# A helical minibinder against a DUF6455 protein from Hyphomicrobium

A single tyrosine, one helical turn from an arginine, marks the site studied here on a DUF6455 domain-containing protein from Hyphomicrobium. A 76-residue minibinder lies across this mostly helical surface with two helices and an acidic tail. All structures and binding changes come from computation, not experiment.

Target sequence: MEWPLCRLVERRANRMTVVMDRLGVDALTLVRRDGGCAYADARTTCLHCPYAQDCLAWLDADPPSSERPDFCPNLAVFESCRKTTT

Starting design: GPSKEEMIKKPLDVFKKIQKNQVKDLEKALKEEAEASGADSEEDKEIIKKLKEHNDKQIEKMKKWLEKAEESEDED

Predicted structure:
């Protein structure tokens, strides 16, 4: 029975990307911060996040939540890299 | 049937592939941005090298996490 673990891995590995898209984060700005270290640190934090259930609830809300995900340990760095509207 | 080690190998290979593709997508995006703006690409190459090295560290951490997850059906 391998598919439950494969599905779990896919969700965990892609979680940060989904959150960043929802928050309007500019991935290239984050990736260039501290020579790649900011991106690597955020990725590690998200992979092992103790708030995964709160995150899933926020992501899966119907209609999509407009609340700030205050539980997220990466929220400050993500908000600092949000795309600027012209 | 397959051993416990063999049962986590496939999910680990899936993780490795996802990480590799994520870095590839970032590398492509950085290259395209540099070409459009005329920015230097040497710093971007070092960033990508760092992320590839970080992938190896993450693979080891994910292996440990998968071994625990198989023993308990912890939610994502």
């Amino acid at each position: 029975m391998e598919w439950p673990l494969c599905r779990l891995v896919e969700r965990r590995a892609n979680r940060m990307t989904v959150v960043m898209d929802r928050l309007g984060v500019d991935a290239l700005t984050l990736v260039r911060r501290d020579g790649g270290c900011a991106y690597a640190d955020a990725r590690t934090t998200c992979l092992h996040c103790p708030y995964a259930q709160d995150c899933l609830a926020w992501l899966d809300a119907d209609p999509p939540s407009s609340e700030r995900p205050d539980f997220c340990p990466n929220l400050a760095v993500f908000e600092s890299c949000r795309k600027t509207t012209t | 049937g397959p051993s416990k080690e063999e049962m986590i190998k496939k999910p680990l290979d899936v993780f490795k592939k996802i990480q590799k593709n994520q870095v590839k997508d970032l590398e492509k995006a950085l290259k395209e941005e540099a070409e459009a703006s005329g920015a230097d690409s040497e710093e971007d190459k070092e960033i990508i090298k760092k992320l590839k090295e970080h992938n190896d560290k993450q693979i080891e951490k994910m292996k440990k996490w998968l071994e625990k997850a198989e023993e308990s059906e912890d939610e994502d």

Each mutant is built on the template, the best design so far, and compared with it. Mutations always refer to the binder, and because they come in groups, their individual roles are inferences.

## The tyrosine and the two ends of the site

Gln22Glu/Asp74Ile is predicted to strengthen binding and becomes the template. In the first helix, Gln22 hydrogen-bonds to the target's Asn14 and Ala13 backbone. Glu22 instead lies against Tyr39, hydrogen-bonds to it and forms a salt bridge with Arg43, which loses its bond to the binder's Asn55. That charge pairing is the likelier source of the gain, since Ile74 in the tail only grazes the target's Arg12.

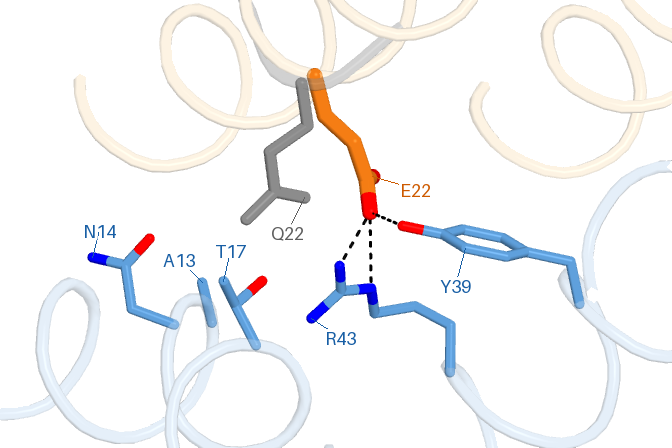
Gln22Glu near the target's Ala13, Asn14, Tyr39 and Arg43, with the old side chain gray, the new one orange and target residues blue. The close-ups each come from a single predicted structure, whose polar contacts are dashed; the text follows the consensus of the predictions, so the two can differ.

Pro11Leu/Lys50Leu/Asp76Glu underperforms in silico. Leu11 adds the target's Val9 to proline's contacts with Leu5 and Cys6, and Leu50 settles against Gly36 and Cys37. However, the terminal Asp76 has salt bridges to the target's Arg12 and Arg15, whereas the longer Glu76 finds no lasting partner despite its identical charge.

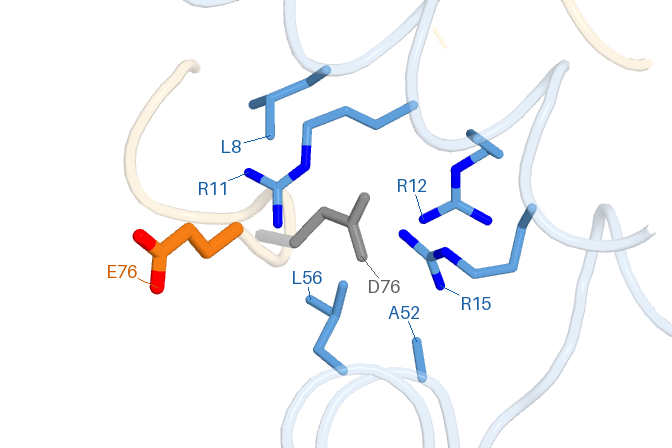
Asp76Glu near the target's Leu8, Arg12 and Arg15.

Pro11Tyr/Asp76Tyr is also expected to be a weaker binder. Tyr76 trades the salt bridges for a backbone hydrogen bond to the target's Arg15 and contact with Gln53. Tyr11 reaches Val9 but leaves Cys6, and the binder's Trp65 loses Leu8 and Arg12, suggesting that added bulk unsettles this end.

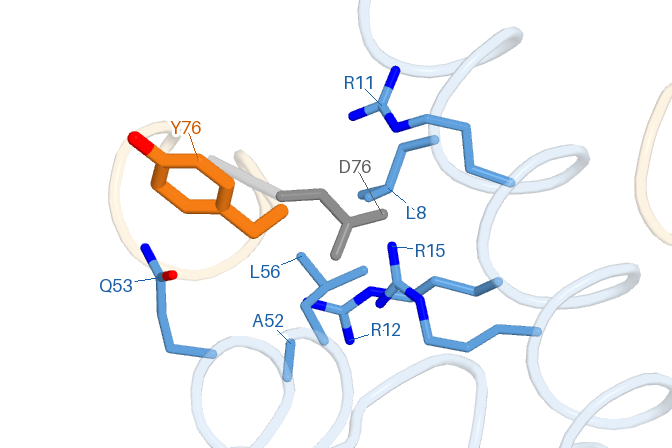
Asp76Tyr near the target's Arg12, Arg15 and Gln53.

Pro11Lys/Leu66Ala is predicted to weaken binding sharply. Lys11 brings a charge beside the target's hydrophobic Leu5 and Val9, while Ala66, in the second helix, is too short to keep leucine's hold on Val9. Both changes seem poorly suited to a nonpolar patch.

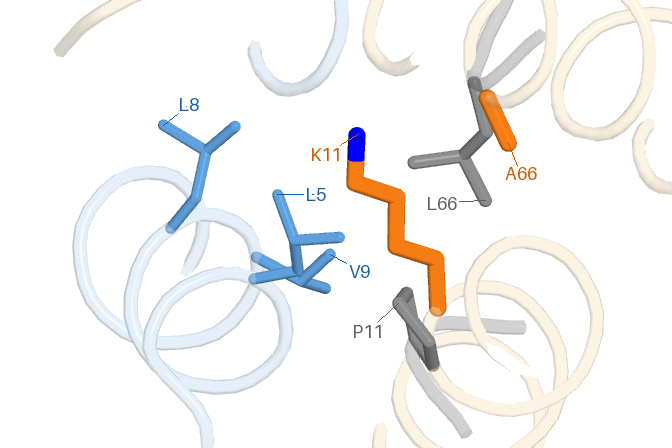
Pro11Lys/Leu66Ala near the target's Leu5, Leu8 and Val9, with the old binder laid onto the new pose.

## Along the paired helices

Lys10Met/Lys50Gly/Met62Ile outperforms the template in silico and replaces it. Met10 keeps lysine's contact with the target's Trp3 without the charge, and Gly50 removes a side chain that only brushes Gly35 and Cys37. The branched Ile62 covers the target's Thr44 as well as Leu47, plausibly fitting more snugly than flexible methionine.

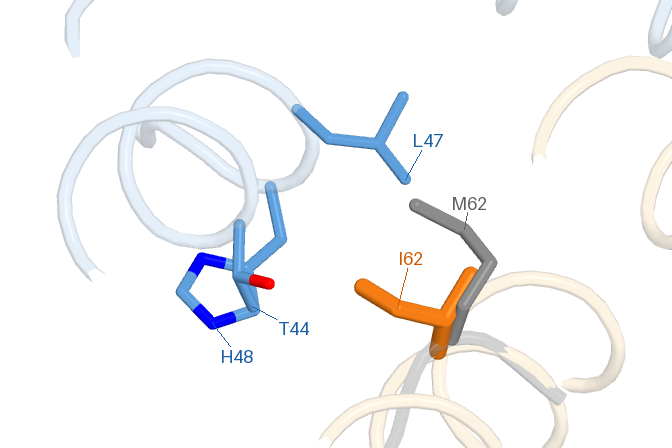
Met62Ile near the target's Thr44, Leu47 and His48, with the old binder laid onto the new pose.

Pro2Asn/Glu22Tyr/Ile47Leu is expected to be a weaker binder. Tyr22 still rests against the target's Tyr39 and Arg43, but the hydrogen bond and salt bridge are gone. Asn2 gives up proline's contact with Trp3. Leu47 retains isoleucine's partners, the target's Val31, Arg32 and Gly35, so the other changes offer clearer explanations.

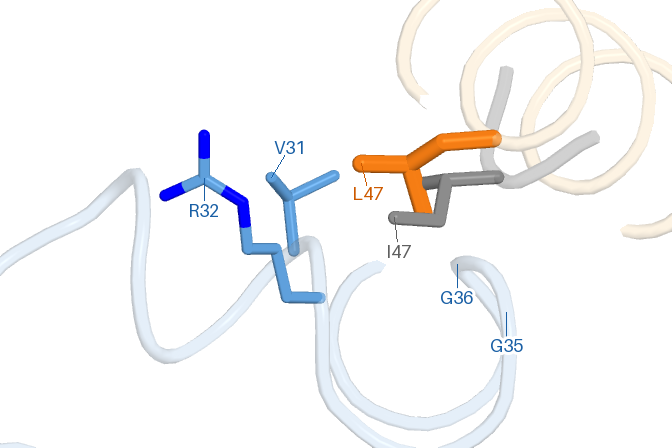
Ile47Leu near the target's Val31, Arg32 and Gly35.

With Met10Phe/Pro11Leu/Ile47Leu, predicted binding weakens greatly. Phe10 moves from the target's Trp3 to Met1 and Cys6, Leu11 picks up Trp3, and the binder's Val14 loses Cys6. Enlarging adjacent residues may crowd the first helix. The binder's Leu47 again keeps its partners, though Leu30 again loses the target's Val31.

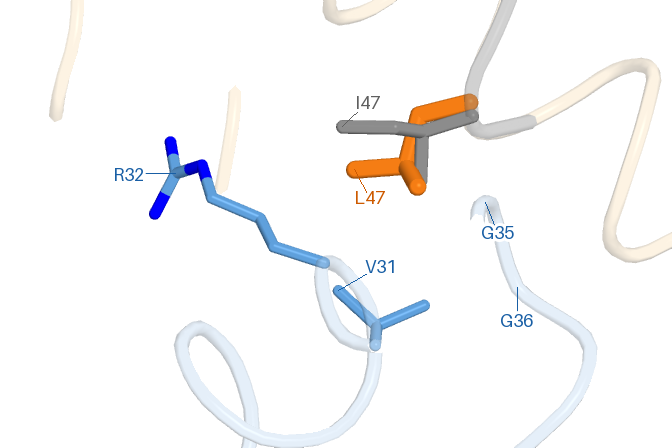
Ile47Leu in this mutant, beside the target's Val31, Arg32, Gly35 and Gly36.

Glu6Pro/Glu22Leu/Leu51Pro underperforms severely in silico, and the prediction cannot place it reliably on the target. Leu22 cannot reproduce glutamate's polar bonds, and Pro51 replaces a leucine lying against the target's Gly36, Tyr39 and Ala40. Glu6 has no stable contact to lose, but proline lacks a backbone amide hydrogen, so each helix may be disrupted.

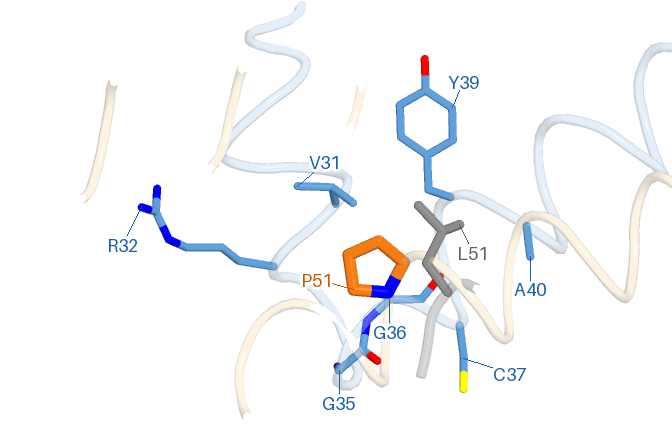
Leu51Pro near the target's Gly36, Tyr39 and Ala40, with the mutant laid onto the earlier design's pose.

Met7Gln/Ile8Val/His54Asn leaves predicted binding about the same. Gln7 loosens methionine's contact with the target's Trp3, and position 8 only skims Leu5 either way. Asn54 keeps the target's Cys37 but drops histidine's contact with Ala40 and hydrogen bond to Asp41, which therefore appear dispensable. The template stays, as it does after any tie.

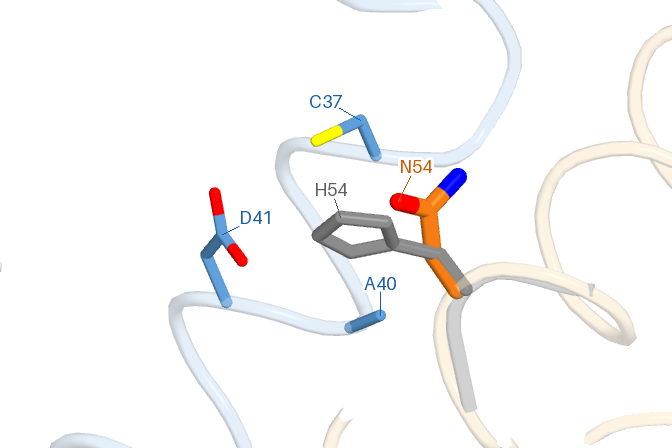
His54Asn near the target's Cys37, Ala40 and Asp41.

Gly50Tyr/Asn55Trp/Ile62Gln is predicted to weaken binding. The rings add contacts, Tyr50 with the target's Gly36 and Cys37, and Trp55 with Arg43 and Leu47. Yet Gln62 loses isoleucine's hold on Thr44 and Leu47, and the binder's Phe15 parts from Arg43. The new bulk may simply displace existing packing.

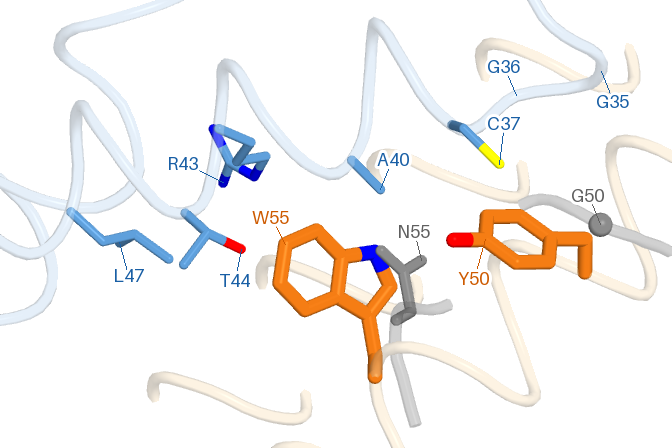
Gly50Tyr/Asn55Trp near the target's Gly36, Cys37, Arg43 and Leu47.

## The target's first helix and its neighbours

Pro11Trp/Ala29Leu underperforms in silico. Leu29 meets only the target's Leu28, as alanine does. Trp11 leaves Cys6 and stretches to the target's Val9 and Leu47, while the binder's Pro2 and Met10 both lose Trp3. Again, a larger residue at position 11 seems to cost its neighbours their contacts.

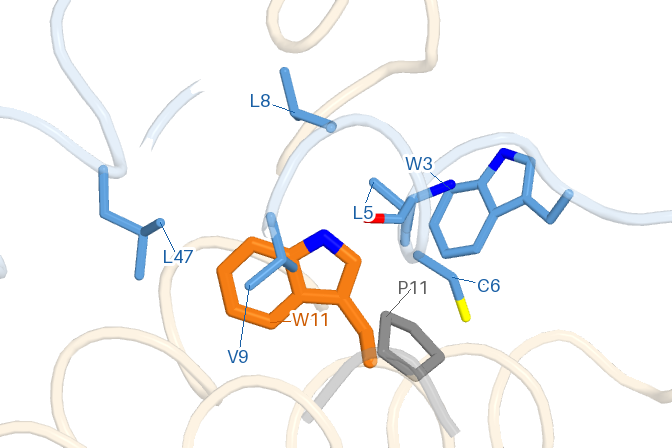
Pro11Trp near the target's Trp3, Leu5, Cys6, Val9 and Leu47.

For Leu26Val/Ile62Thr/Asp76Gln, no clear change in binding is predicted. Val26 keeps the target's Val31 but loses Tyr39, and Thr62 exchanges isoleucine's packing for a hydrogen bond to His48. Gln76 replaces the salt bridges with backbone hydrogen bonds to Arg12 and Arg15 and touches Leu56. The tail's salt bridges thus look replaceable, at least in this combination.

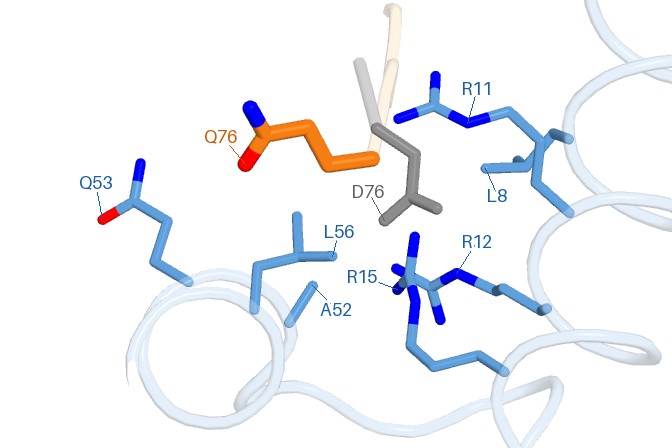
Asp76Gln near the target's Arg12, Arg15 and Leu56.

Met7Gln/His54Ala/Trp65Phe performs on a par with the template in silico. Gln7 again eases away from the target's Trp3, and Ala54 retains Cys37 without the bond to Asp41. Phe65 loses tryptophan's contact with Arg12 but still spans Leu8 and His48, so a smaller ring appears sufficient.

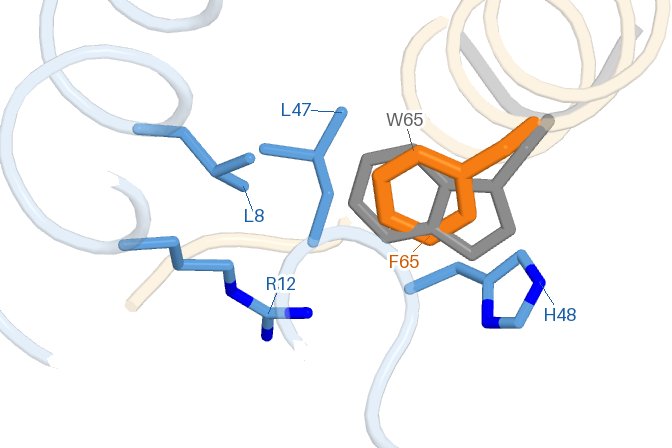
Trp65Phe near the target's Leu8, Arg12 and His48.

Pro11Gly/Ile47Thr/Trp65Phe is expected to be a stronger binder and is carried forward as the template. All the side chains shrink: Gly11 only grazes the target's Leu5, Cys6 and Val9, Thr47 keeps just Val31, and Phe65 holds Leu8 and His48. The binder's Leu66 gains Leu5 and its Lys61 gains Thr44, perhaps because the helices seat better. Since Trp65Phe also appears in the preceding tie, positions 11 and 47 are the likelier contributors.

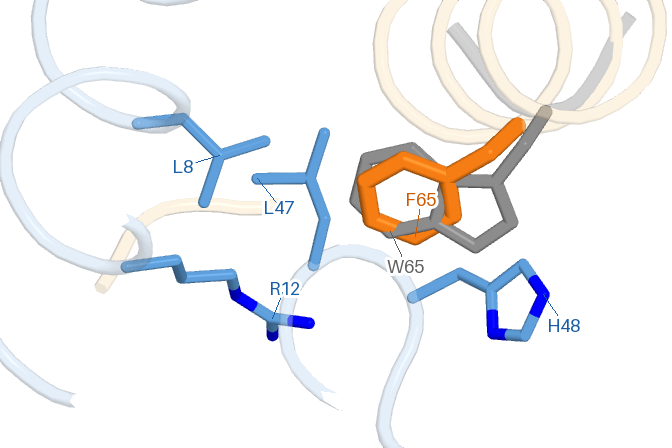
Trp65Phe in this mutant, beside the target's Leu8, Arg12, Leu47 and His48.

## Across the central face

Gly11Ala/Leu30Ile/Ile62Phe is expected to be a much weaker binder. Ala11 restores contact with the target's Leu5 and Cys6, while Ile30 keeps Leu28 but loses Val31. Phe62 swaps Thr44 for Val9, which the binder's Phe15 loses, suggesting that the rings compete for space.

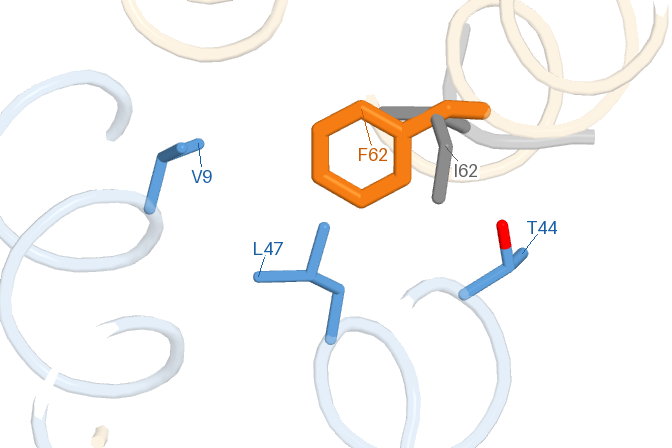
Ile62Phe near the target's Val9, Thr44 and Leu47.

Glu22Arg/Leu30Tyr/Leu51Met falls far below the template in silico. Arg22 hydrogen-bonds to the target's Thr17 and Ala13 backbone, but puts a positive charge near Arg43, probably turning attraction into repulsion. Tyr30 also shifts from the target's Val31 to Arg32, and Met51 from Ala40 to Gly36.

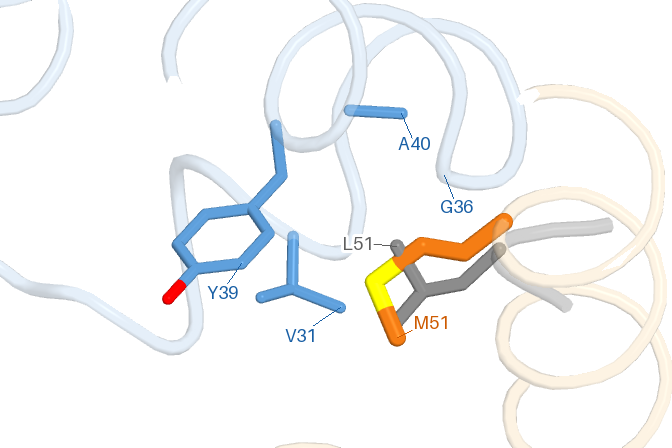
Leu51Met near the target's Gly36, Tyr39 and Ala40.

Glu22Leu/Glu33Val/Thr47Tyr is predicted to weaken binding greatly. Leu22 lies against the target's Val31, Tyr39 and Ala40 but cannot pair with Arg43, and Val33 forfeits the salt bridge to Arg32. Tyr47 leaves Val31 and merely brushes Gly35. Nonpolar contact seems a poor substitute for these charge pairs.

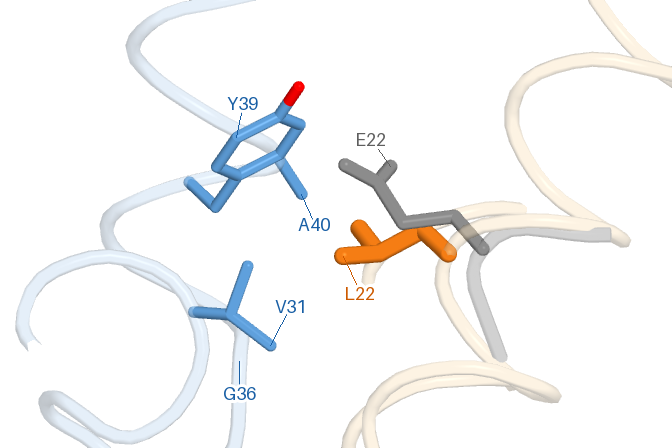
Glu22Leu near the target's Val31, Tyr39 and Ala40, with the old binder laid onto the new pose.

Phe15Met/Gln58Lys/Glu75Asn makes little difference to predicted binding. Met15 preserves phenylalanine's contacts with the target's Val9, Arg43 and Leu47. Lys58 trades hydrogen bonds to Asp41 and Thr44 for a salt bridge to Asp41, apparently an even exchange, and Asn75 loses only a faint touch on Leu8.

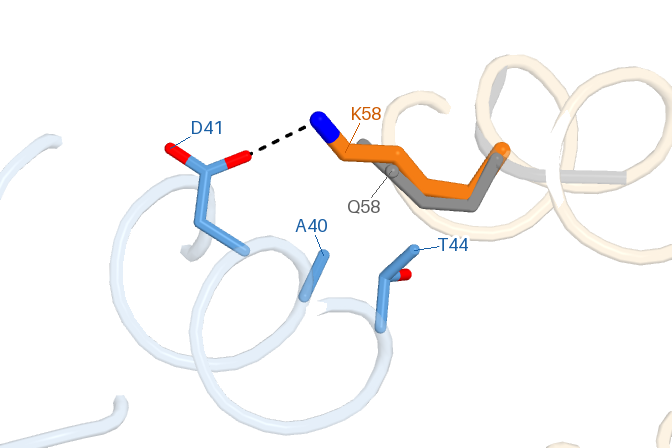
Gln58Lys near the target's Ala40, Asp41 and Thr44.

## What the target asks of a binder

The best design carries Lys10Met/Pro11Gly/Gln22Glu/Ile47Thr/Lys50Gly/Met62Ile/Trp65Phe/Asp74Ile. It is expected to be a much stronger binder than the start, and its interface is predicted with confidence.

Final design: GPSKEEMIKMGLDVFKKIQKNEVKDLEKALKEEAEASGADSEEDKETIKGLKEHNDKQIEKIKKFLEKAEESEIED

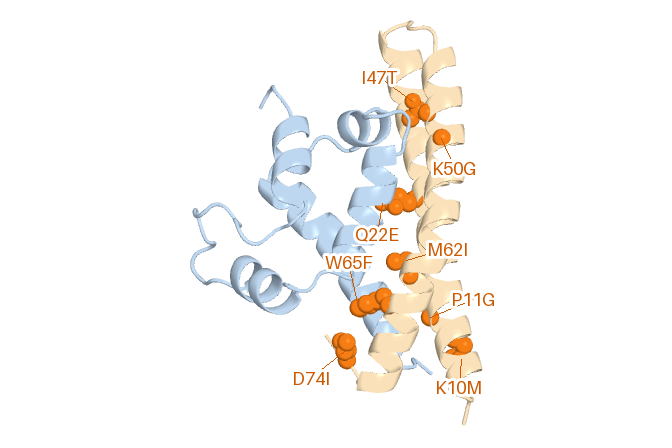
The whole final complex, with the target pale blue, the binder pale orange and side chains that differ from the start as orange spheres.

The predictions favor glutamate at binder position 22, paired with the target's Tyr39 and Arg43, as every mutant replacing it fares worse. The binder's Glu33 and Asp44 meet Arg32, and Asp76 meets Arg12 and Arg15, although a mutant with glutamine at 76 holds level.

Between these anchors, the predictions favor moderately sized hydrophobic residues: Leu26, Leu30 and Leu51 around the target's Leu28, Val31 and Tyr39, phenylalanine or methionine at 15, and Leu66 against Leu5 and Val9. Binder position 62 suits a compact branched side chain, 65 an aromatic ring and 10 a methionine beside the target's Trp3. Position 54 is permissive, and 58 accepts glutamine or lysine opposite the target's Asp41.

Small residues are favored at binder positions 11, 47 and 50. The changes to avoid, on these predictions, are added bulk at those positions, a positive charge facing the target's Arg43 and new prolines within the helices.